# Nanobody Substitutions Against Glutaredoxin

The target is glutaredoxin from Pezizomycotina, possibly one domain of the full protein.

Target sequence: MSAAKTKAQSIIDENPVAVFSKSYCPYCKATKQLLSDAGAKYYTIELDQVDDGADIQAALREINGQSSVPNIYINKKHIGGNSDLQAKKGDLASLLKEAGAV

Starting nanobody sequence: QVQLQESGGGLVQAGGSLRLSCAASGSTDLIYATDWDRQAPGKQRELVATILSDGTLRYADSVKGRFTISRDNAKNTVYLQMNSLKPEDTAVYYCNADVPIGYSGLEYYWGQGTQVTVSS

The two are predicted to dock like this:
């Protein structure tokens, strides 16, 4: 297992909410805003600001089939991207409570 | 879909210059960001430079002042001008692109790489 894949999986496993992000991405900002508005505690890694960011992004594609950012996990389950999270807005409070993120 | 093709790599003496090209084809009107990464043998990939669609430029500290990223929108091509090359710059150089996918995010496309070798 690659170092990048191990790192991505550790972030998923260790955080109730994990957002794999890029600092310039407006869809990543929208995801963070929705989570913040819901009162969530979330972990963020900015893949454009870490040396192994491209390797981590490739590893996520191997893990869950998604190569885009934001790449969102709640309670170790892959949510998807920003539009997937926005579509769950009505259930978000329950999902976050179950994850221990609120 | 976006396809990326790097070119311009080669062998160059230390202190020399090369210009890498990243030609994009497909749905290129939507490219939000283009990156150059590099990977030397036995080392992790390193982000080298980024150009955003709004013209914002970012560089790794190791290449600031020596490398310049630029874009020619008419040719759908991003360039990396590499000056004052050092043996430490020896690597495979990859271009990559972020492309919006609806409101869901930025999809990241990888090139296949071009070899740069800097001899002393």
């Amino acid at each position: 297992m690659s170092a990048a894949k191990t790192k991505a999986q550790s972030i998923i496993d260790e955080n109730p909410v994990a957002v794999f992000s890029k600092s310039y991405c407006p869809y990543c900002k929208a995801t963070k805003q929705l989570l913040s508005d819901a009162g969530a505690k979330y972990y963020t890694i900015e893949l454009d600001q870490v040396d192994d960011g491209a390797d981590i992004q490739a590893a996520l594609r191997e893990i869950n089939g998604q190569s885009s950012v934001p790449n969102i996990y709640i309670n170790k389950k892959h949510i998807g991207g920003n539009s997937d999270l926005q579509a769950k807005k009505g259930d978000l409070a329950s999902l976050l409570k179950e994850a221990g993120a609120v | 879909q976006v396809q990326l093709q790097e070119s311009g790599g080669g062998l160059v003496q230390a202190g020399g210059s090369l210009r890498l090209s990243c030609a994009a084809s497909g749905s290129t009107d939507l490219i939000y960001a283009t990156d150059w990464d590099r990977q030397a043998p036995g080392k992790q990939r390193e982000l080298v430079a980024t150009i955003l669609s709004d013209g914002t430029l970012r560089y790794a500290d190791s290449v600031k002042g020596r490398f310049t990223i630029s874009r020619d929108n008419a040719k759908n091509t991003v360039y990396l001008q590499m000056n004052s090359l050092k043996p430490e710059d020896t690597a495979v150089y990859y271009c990559n692109a972020d492309v919006p996918i609806g409101y869901s995010g930025l999809e990241y496309y990888w090139g296949q790489g071009t070899q740069v070798t800097v001899s002393s």

Every structure described here, and every change in binding, is a computer prediction that no experiment has tested. Residues are numbered sequentially along each chain as shown.

## Y to T at position 103

Q: Y103 of the binder sits in CDR3. Its ring packs against Y27 of the target, and its backbone hydrogen-bonds to the target's N82. What happens when this round's single substitution, Y to T, replaces the large aromatic side chain with a small polar one?

A: Predicted affinity is about the same, so the parent sequence stays as it was. T103 keeps the backbone hydrogen bond to N82 but loses the packing on Y27. The ring contact probably contributes little here, since removing it costs nothing noticeable in the model.

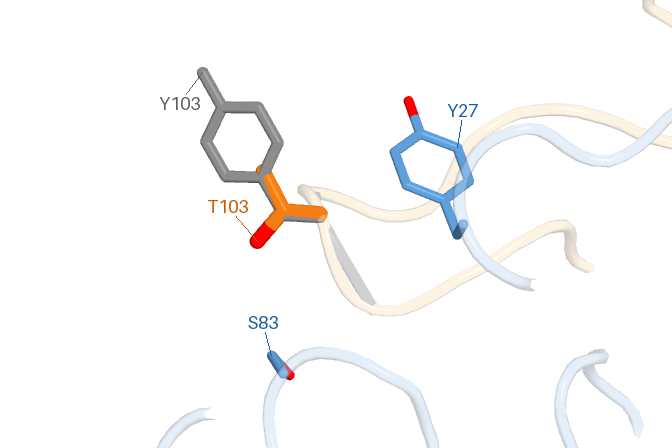
Close-up of Y to T at position 103, with the old side chain in gray, the new one in orange, and target residues Y27 and S83 in blue. Each close-up shows one of several predicted models, with close polar atoms joined by dashes; the text follows the consensus of the predictions, so the two can differ.

## L to Y at position 52

Q: L52 lies in CDR2, where its apolar side chain packs on the target's Y24. Would an aromatic residue do the same job? The substitution is L to Y.

A: Predicted binding is weaker than for the parent sequence, and L52 is retained. Y52 still packs on Y24, but elsewhere the binder's R58 loses its salt bridge with the target's D48. The likely reason is size: a bulkier side chain at 52 may disturb its surroundings even while holding on to its own contact.

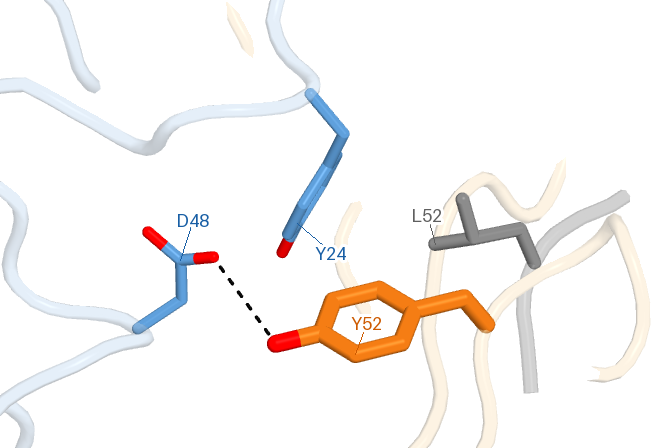
Close-up of L to Y at position 52, with target residues Y24 and D48.

## Y to H at position 103

Q: Back in CDR3, Y103 of the parent sequence still packs on the target's Y27 and makes its backbone hydrogen bond to N82. This time Y becomes H, a smaller ring that is more polar. Does the change matter?

A: No clear difference is predicted, and the parent sequence is unchanged. H103 retains the backbone hydrogen bond to N82 and gives up the packing on Y27, just as T103 did. This again suggests that the side chain at 103 matters less than the backbone contact, which any residue with a suitable backbone shape could make.

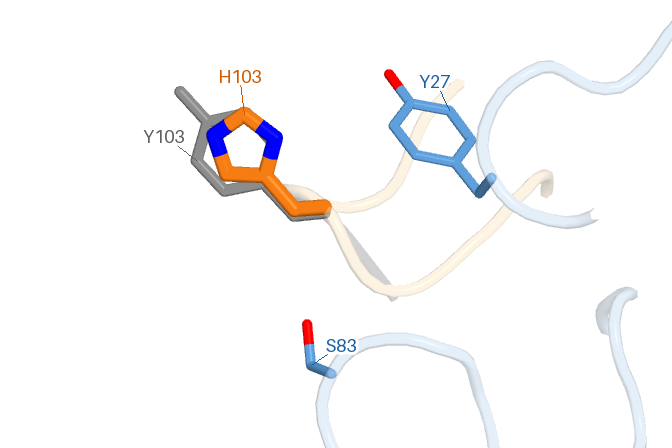
Close-up of Y to H at position 103, with target residues Y27 and S83.

## D to E at position 98 and G to R at position 105

Q: Two CDR3 positions change together. D98 packs on the target's K22, forms a salt bridge with it, and hydrogen-bonds to Y24. G105 has only slight contact with Y27, V69 and P70. What follows from D to E, which lengthens the acid, combined with G to R, which adds a long, positively charged side chain?

A: The double variant is a poorer predicted binder, and neither substitution is kept. E98 preserves the salt bridge with K22 and the hydrogen bond to Y24, now packing on Y24 rather than K22. R105 hydrogen-bonds to S68 and packs on it. Other binder residues shift too: D35 gains a salt bridge with K22, Q44 packs on D55 and R45 on A54, while A33 loses its packing on Y24 and E107 its hydrogen bond to S67. The contacts do not settle why the result is worse, though the bulk of R where G had none is a possible cause.

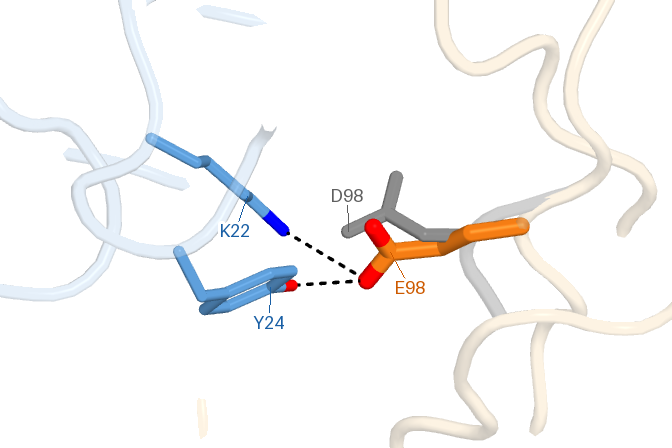
Close-up of D to E at position 98, with target residues K22 and Y24.

## Y to I at position 32 and Y to V at position 103

Q: Y32, in CDR1, uses its side chain to hydrogen-bond to the backbone of the target's Y24, and it packs on Y24 and P26. Y103, in CDR3, packs on Y27 and makes a backbone hydrogen bond to N82. How does the design fare when both tyrosines become branched apolar residues, Y to I at 32 and Y to V at 103?

A: Predicted affinity is lower, and the parent sequence remains in place. I32 packs on Y24 but no longer touches P26 or makes the hydrogen bond. V103 keeps both contacts of the old tyrosine, and the binder's G102 gains a backbone hydrogen bond to Y27. The losses at 32 look like the more probable cause, but this pair cannot prove it.

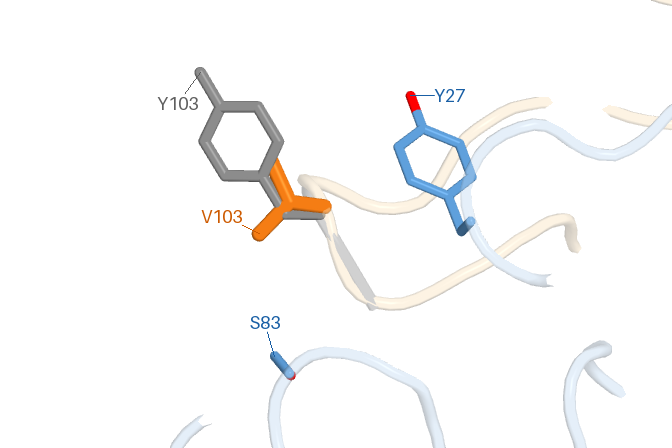
Close-up of Y to V at position 103, with target residues Y27 and S83.

## G to L at position 105

Q: G105 sits in CDR3 with no side chain, lightly touching the target's Y27, V69 and P70. What does a sizeable apolar side chain do there, when the substitution is G to L?

A: Predicted binding is much weaker, and G105 stays. The model cannot place the altered binder with any confidence, so there are no new contacts to interpret. A reasonable inference is that the loop lies too close to the target at this point to accommodate a side chain of that size.

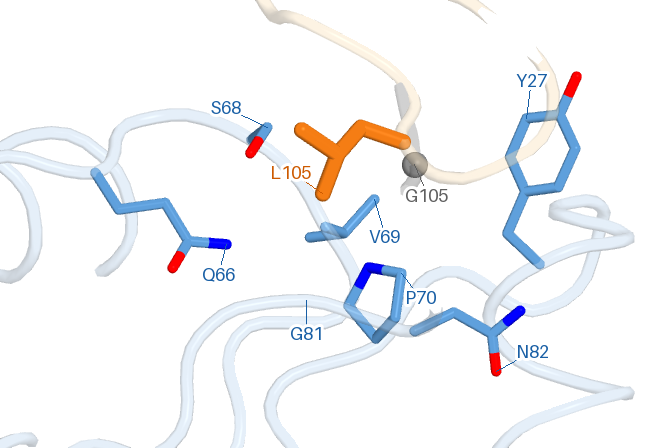
Close-up of G to L at position 105, with target residues Y27, Q66, S68, V69, P70, G81 and N82.

## D to T at position 98 and Y to F at position 108

Q: D98 of CDR3 packs on the target's K22, pairs with its charge and hydrogen-bonds to Y24. Y108, later in the same loop, packs on Q57. What if D becomes T, losing its negative charge, while Y becomes F, losing only its hydroxyl?

A: This pair is a far poorer predicted binder, and the parent sequence carries on without it. No reliable placement emerges, so the new side chains cannot be assigned contacts. Loss of the charge facing K22 is a plausible contributor, but the two substitutions were made together and their effects cannot be separated.

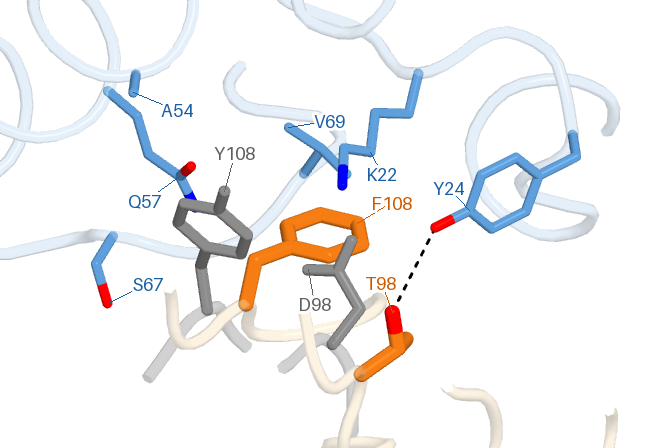
Close-up of Y to F at position 108 and D to T at position 98, with target residues K22, Y24, A54, Q57, S67 and V69.

## Y to L at position 108

Q: Y108 in CDR3 packs on the target's Q57. Can an apolar side chain without a ring take its place, in a single substitution of Y to L?

A: Predicted affinity barely moves, and the parent sequence keeps Y108. L108 also packs on Q57. In this version of the design, then, the contact does not appear to depend on an aromatic ring or a hydroxyl.

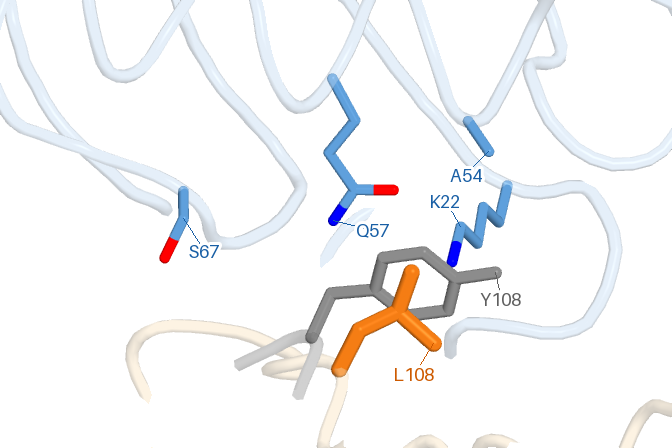
Close-up of Y to L at position 108, with target residues K22, A54, Q57 and S67.

## S to N at position 104 and E to L at position 107

Q: S104 and E107 both belong to CDR3. S104 forms a hydrogen bond, backbone to backbone, with the target's N82, while E107 hydrogen-bonds to S67 and packs on it. What comes of S to N, a longer polar side chain, together with E to L, which trades a charge for an apolar group?

A: The double variant is a better predicted binder and becomes the parent sequence, carrying N104 and L107 forward. N104 keeps the bond to N82 and packs on G81 and S83. Its side chain hydrogen-bonds to D84 and to the backbones of N82 and S83, and its own backbone adds a bond to S83. L107 packs on S67 and S68, and Y108 gains packing on A54 and a backbone-to-backbone hydrogen bond with S67. The longer polar side chain of N probably helps by reaching more polar partners, but the gain belongs to the pair.

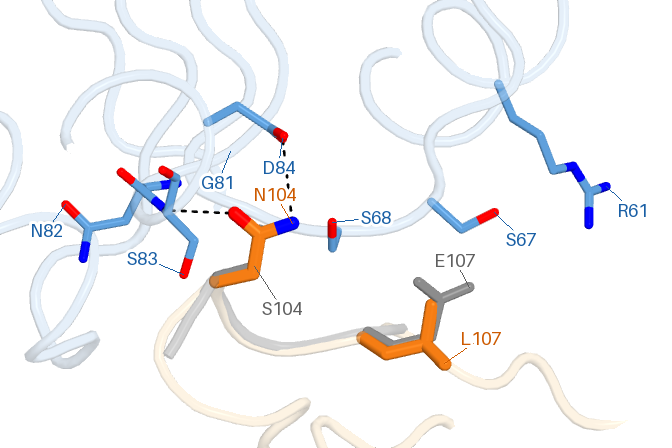
Close-up of S to N at position 104 and E to L at position 107, with target residues R61, S67, S68, G81, N82, S83 and D84.

## L to D at position 52

Q: In the parent sequence, L52 of CDR2 still packs on the target's Y24. What does a negative charge do in that spot, when L becomes D?

A: Predicted binding is much weaker, so L52 stays. The model finds no dependable placement for this variant. The probable reason is polarity: a charged side chain is a bad substitute for an apolar one resting against an aromatic residue.

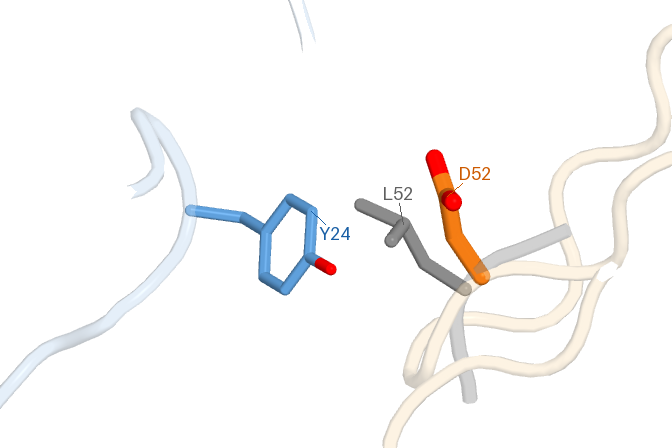
Close-up of L to D at position 52, with target residue Y24.

## L to M at position 52

Q: The same CDR2 leucine, packed on the target's Y24, now changes to another apolar residue of similar size. Is L to M a neutral exchange?

A: It is a poorer predicted binder than the parent sequence, and L52 is kept once more. M52 packs on Y24 as L52 did, so the contacts alone do not explain the drop. The more flexible side chain of M may settle less well against Y24, but that is only a guess.

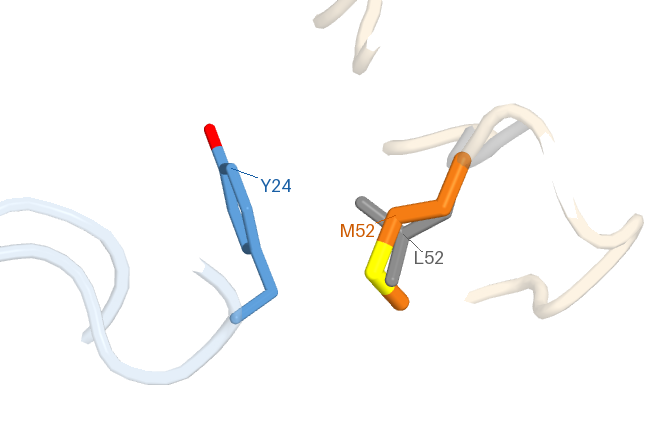
Close-up of L to M at position 52, with target residue Y24.

## D to S at position 29 and Y to P at position 103

Q: D29, in CDR1, has no steady contact with the target. Y103, in CDR3, now makes backbone hydrogen bonds to N82 and S83 and no longer packs on Y27. What results from D to S, which removes a charge, and Y to P, which brings in a rigid residue?

A: Predicted affinity is higher, and both S29 and P103 enter the parent sequence. S29 still touches nothing steadily. P103 keeps the backbone hydrogen bond to N82 but not the one to S83, while L47 of the framework gains a backbone hydrogen bond to D51. Proline may help by stiffening the loop, although the benefit cannot be credited to either substitution alone.

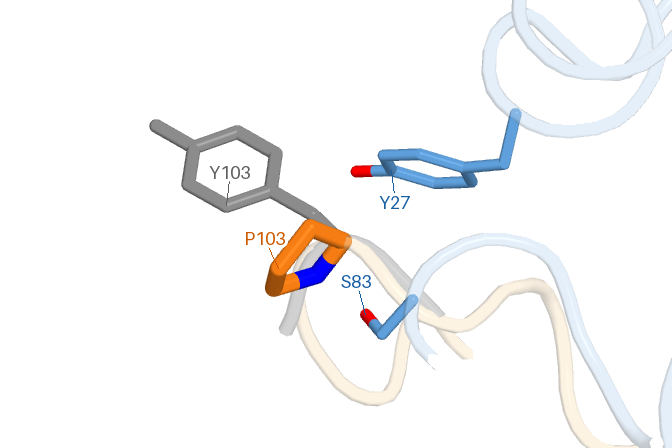
Close-up of Y to P at position 103, with target residues Y27 and S83.

## Y to I at position 32

Q: Y32 of CDR1 packs on the target's Y24 and P26 in the current parent sequence. I has appeared here before, but alongside a second change. What does Y to I do alone?

A: Predicted binding is weaker, and Y32 remains. I32 packs on Y24 but not P26. Further away, R45 loses its salt bridge with D55, L47 its backbone hydrogen bond to D51, and Y108 its packing on A54, while P100 gains packing on Y27. The simplest inference is that I, lacking the broad aromatic ring of Y, covers less of this patch.

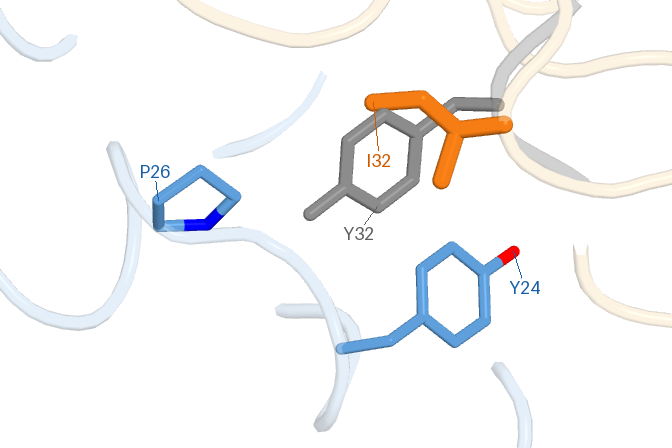
Close-up of Y to I at position 32, with target residues Y24 and P26.

## N to D at position 104

Q: N104 in CDR3 packs on the target's G81 and S83 and hydrogen-bonds with N82 and S83 through both its side chain and its backbone. D is almost the same size but carries a negative charge. How does N to D compare?

A: The variant is a poorer predicted binder, and the parent sequence keeps N104. D104 reproduces the packing and the hydrogen bonds, but its charge now lies close to the target's D84, which is also negative. Repulsion between the two acids is the likely reason.

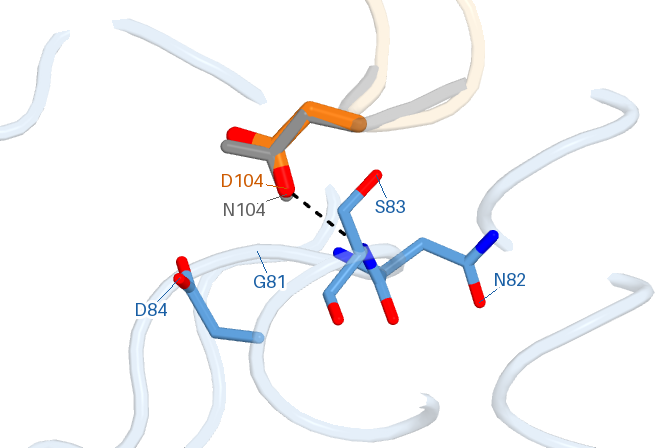
Close-up of N to D at position 104, with target residues G81, N82, S83 and D84.

## G to I at position 102 and Y to F at position 108

Q: G102 in CDR3 only grazes the target's Y27. Y108 packs on A54 and Q57 and shares a backbone-to-backbone hydrogen bond with S67. What do G to I, adding a branched apolar side chain, and Y to F, removing a hydroxyl, do together?

A: Predicted affinity is much lower, and neither is carried forward. I102 still only grazes Y27. F108 keeps the bond with S67 and packs on Q57, S67 and S68, but leaves A54. Y32 gains a side-chain hydrogen bond to the backbone of Y24, P100 packs on Y27 and P103 on S83, whereas R45 loses packing on D55, L47 its backbone bond to D51, and N104 its backbone bond to S83. These mixed gains and losses do not account for so large a drop, and the pair leaves the cause open.

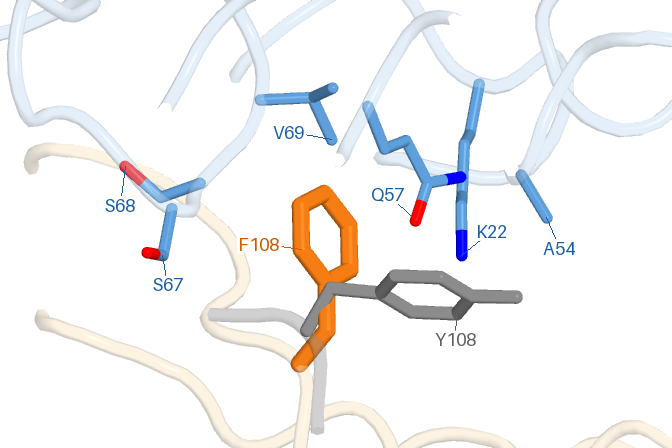
Close-up of Y to F at position 108, with target residues K22, A54, Q57, S67, S68 and V69.

## G to P at position 102

Q: The parent sequence still has G102, which lightly touches the target's Y27. What if this flexible residue becomes a rigid, apolar one, G to P?

A: This is a better predicted binder, and P102 joins the parent sequence. P102 packs on Y27, Y32 gains a side-chain hydrogen bond to the backbone of Y24, and N104 exchanges its backbone hydrogen bond to S83 for one from its side chain. The new apolar contact with the aromatic Y27 is a plausible source of the gain.

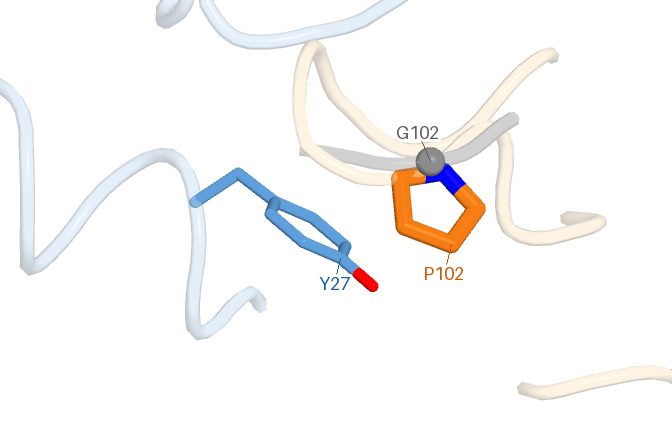
Close-up of G to P at position 102, with target residue Y27.

## Y to F at position 32 and N to L at position 96

Q: Y32 of CDR1 packs on the target's Y24 and P26, and its side chain hydrogen-bonds to the backbone of Y24. N96, at the start of CDR3, makes slight contact with A54. What happens with Y to F, which keeps the ring but drops the hydroxyl, and N to L, which swaps a polar side chain for an apolar one?

A: Predicted binding is much weaker, and the parent sequence is unchanged. F32 packs on Y24 and P26 but cannot make the hydrogen bond, and L96 has no steady contact. L47 loses its backbone bond to D51, and W110 loses both its side-chain hydrogen bond to the backbone of A54 and its packing on S67. The missing hydroxyl at 32 may contribute, but the share due to each substitution is unknown.

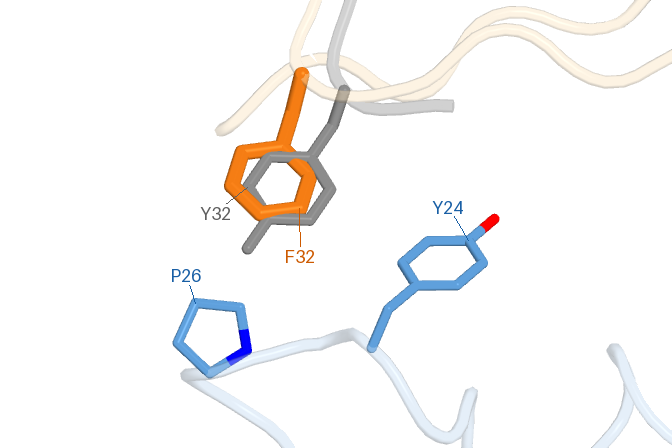
Close-up of Y to F at position 32, with target residues Y24 and P26.

## G to A at position 105 and Y to R at position 108

Q: G105 in CDR3 lies lightly against the target's Y27, V69 and P70. Y108 packs on A54 and Q57 and shares a backbone-to-backbone hydrogen bond with S67. What follows from G to A, the smallest possible side-chain addition, with Y to R, a long positive one?

A: The pair is a far poorer predicted binder, and the parent sequence stands. A105 still makes only light contact, now including S68. R108 loses all the contacts of Y108 and sits near K22, another positive charge. D98 gains packing on Y24 and P100 on Y27, but Y32 loses its hydrogen bond to the backbone of Y24, R45 its packing on D55, and L47 its backbone bond to D51. Repulsion between R108 and K22 is a likely factor, though the part played by A105 is not isolated.

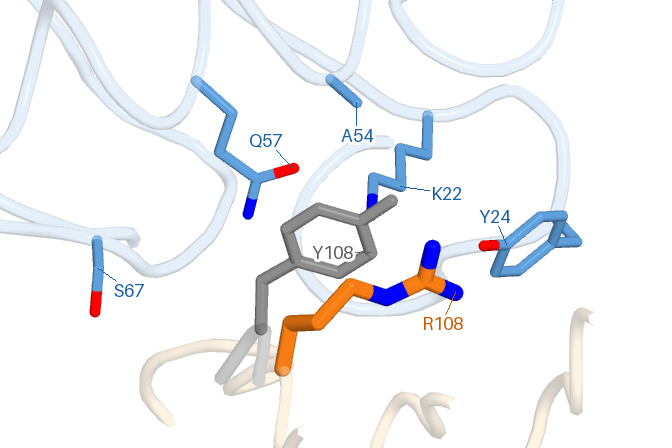
Close-up of Y to R at position 108, with target residues K22, Y24, A54, Q57 and S67.

## The final sequence

The best predicted binder is the parent sequence that emerged from G to P at position 102. It differs from the start by S29, P102, P103, N104 and L107, and its predicted affinity is far higher than the starting design's.

Final nanobody sequence: QVQLQESGGGLVQAGGSLRLSCAASGSTSLIYATDWDRQAPGKQRELVATILSDGTLRYADSVKGRFTISRDNAKNTVYLQMNSLKPEDTAVYYCNADVPIPPNGLLYYWGQGTQVTVSS

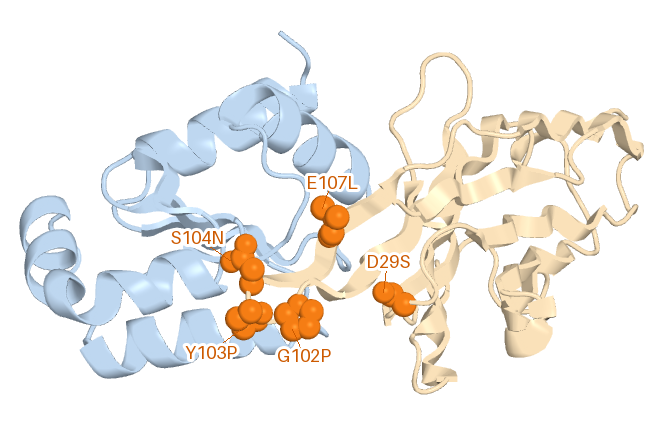
The whole final complex, with the target in pale blue, the binder in pale orange, and the side chains that differ from the start as orange spheres.

## What this target wants from a binder

The modelled site surrounds C25, P26, Y27 and C28, the characteristic active-site motif of glutaredoxins. The predictions favor an aromatic residue with a hydroxyl at binder position 32, against Y24 and P26: I is worse even alone, while F was tried only with a second change. They favor L at 52, since Y, M and D all do worse, with charged D faring worst.

At 98, an acid facing the target's K22 looks valuable, though both alternatives came in pairs. At 102, P is favored for its contact with Y27. Position 103 tolerates T and H, and P appears in an improved pair. At 104, the predictions favor a neutral polar N near N82, S83 and D84, and advise against an acid there. L at 107 suits S67 and S68, but its benefit was seen only together with N104.

G105 is best left alone: L alone is much worse, and R and A both appear in losing pairs. At 108, L matched Y in the starting design, while F and R were seen only in much weaker pairs, so a positive charge near K22 is a sensible thing to avoid. R58, L106 and W110 also make substantial modelled contacts, with D48, V69 and A54 among their partners, but they were never changed, so their importance remains an inference.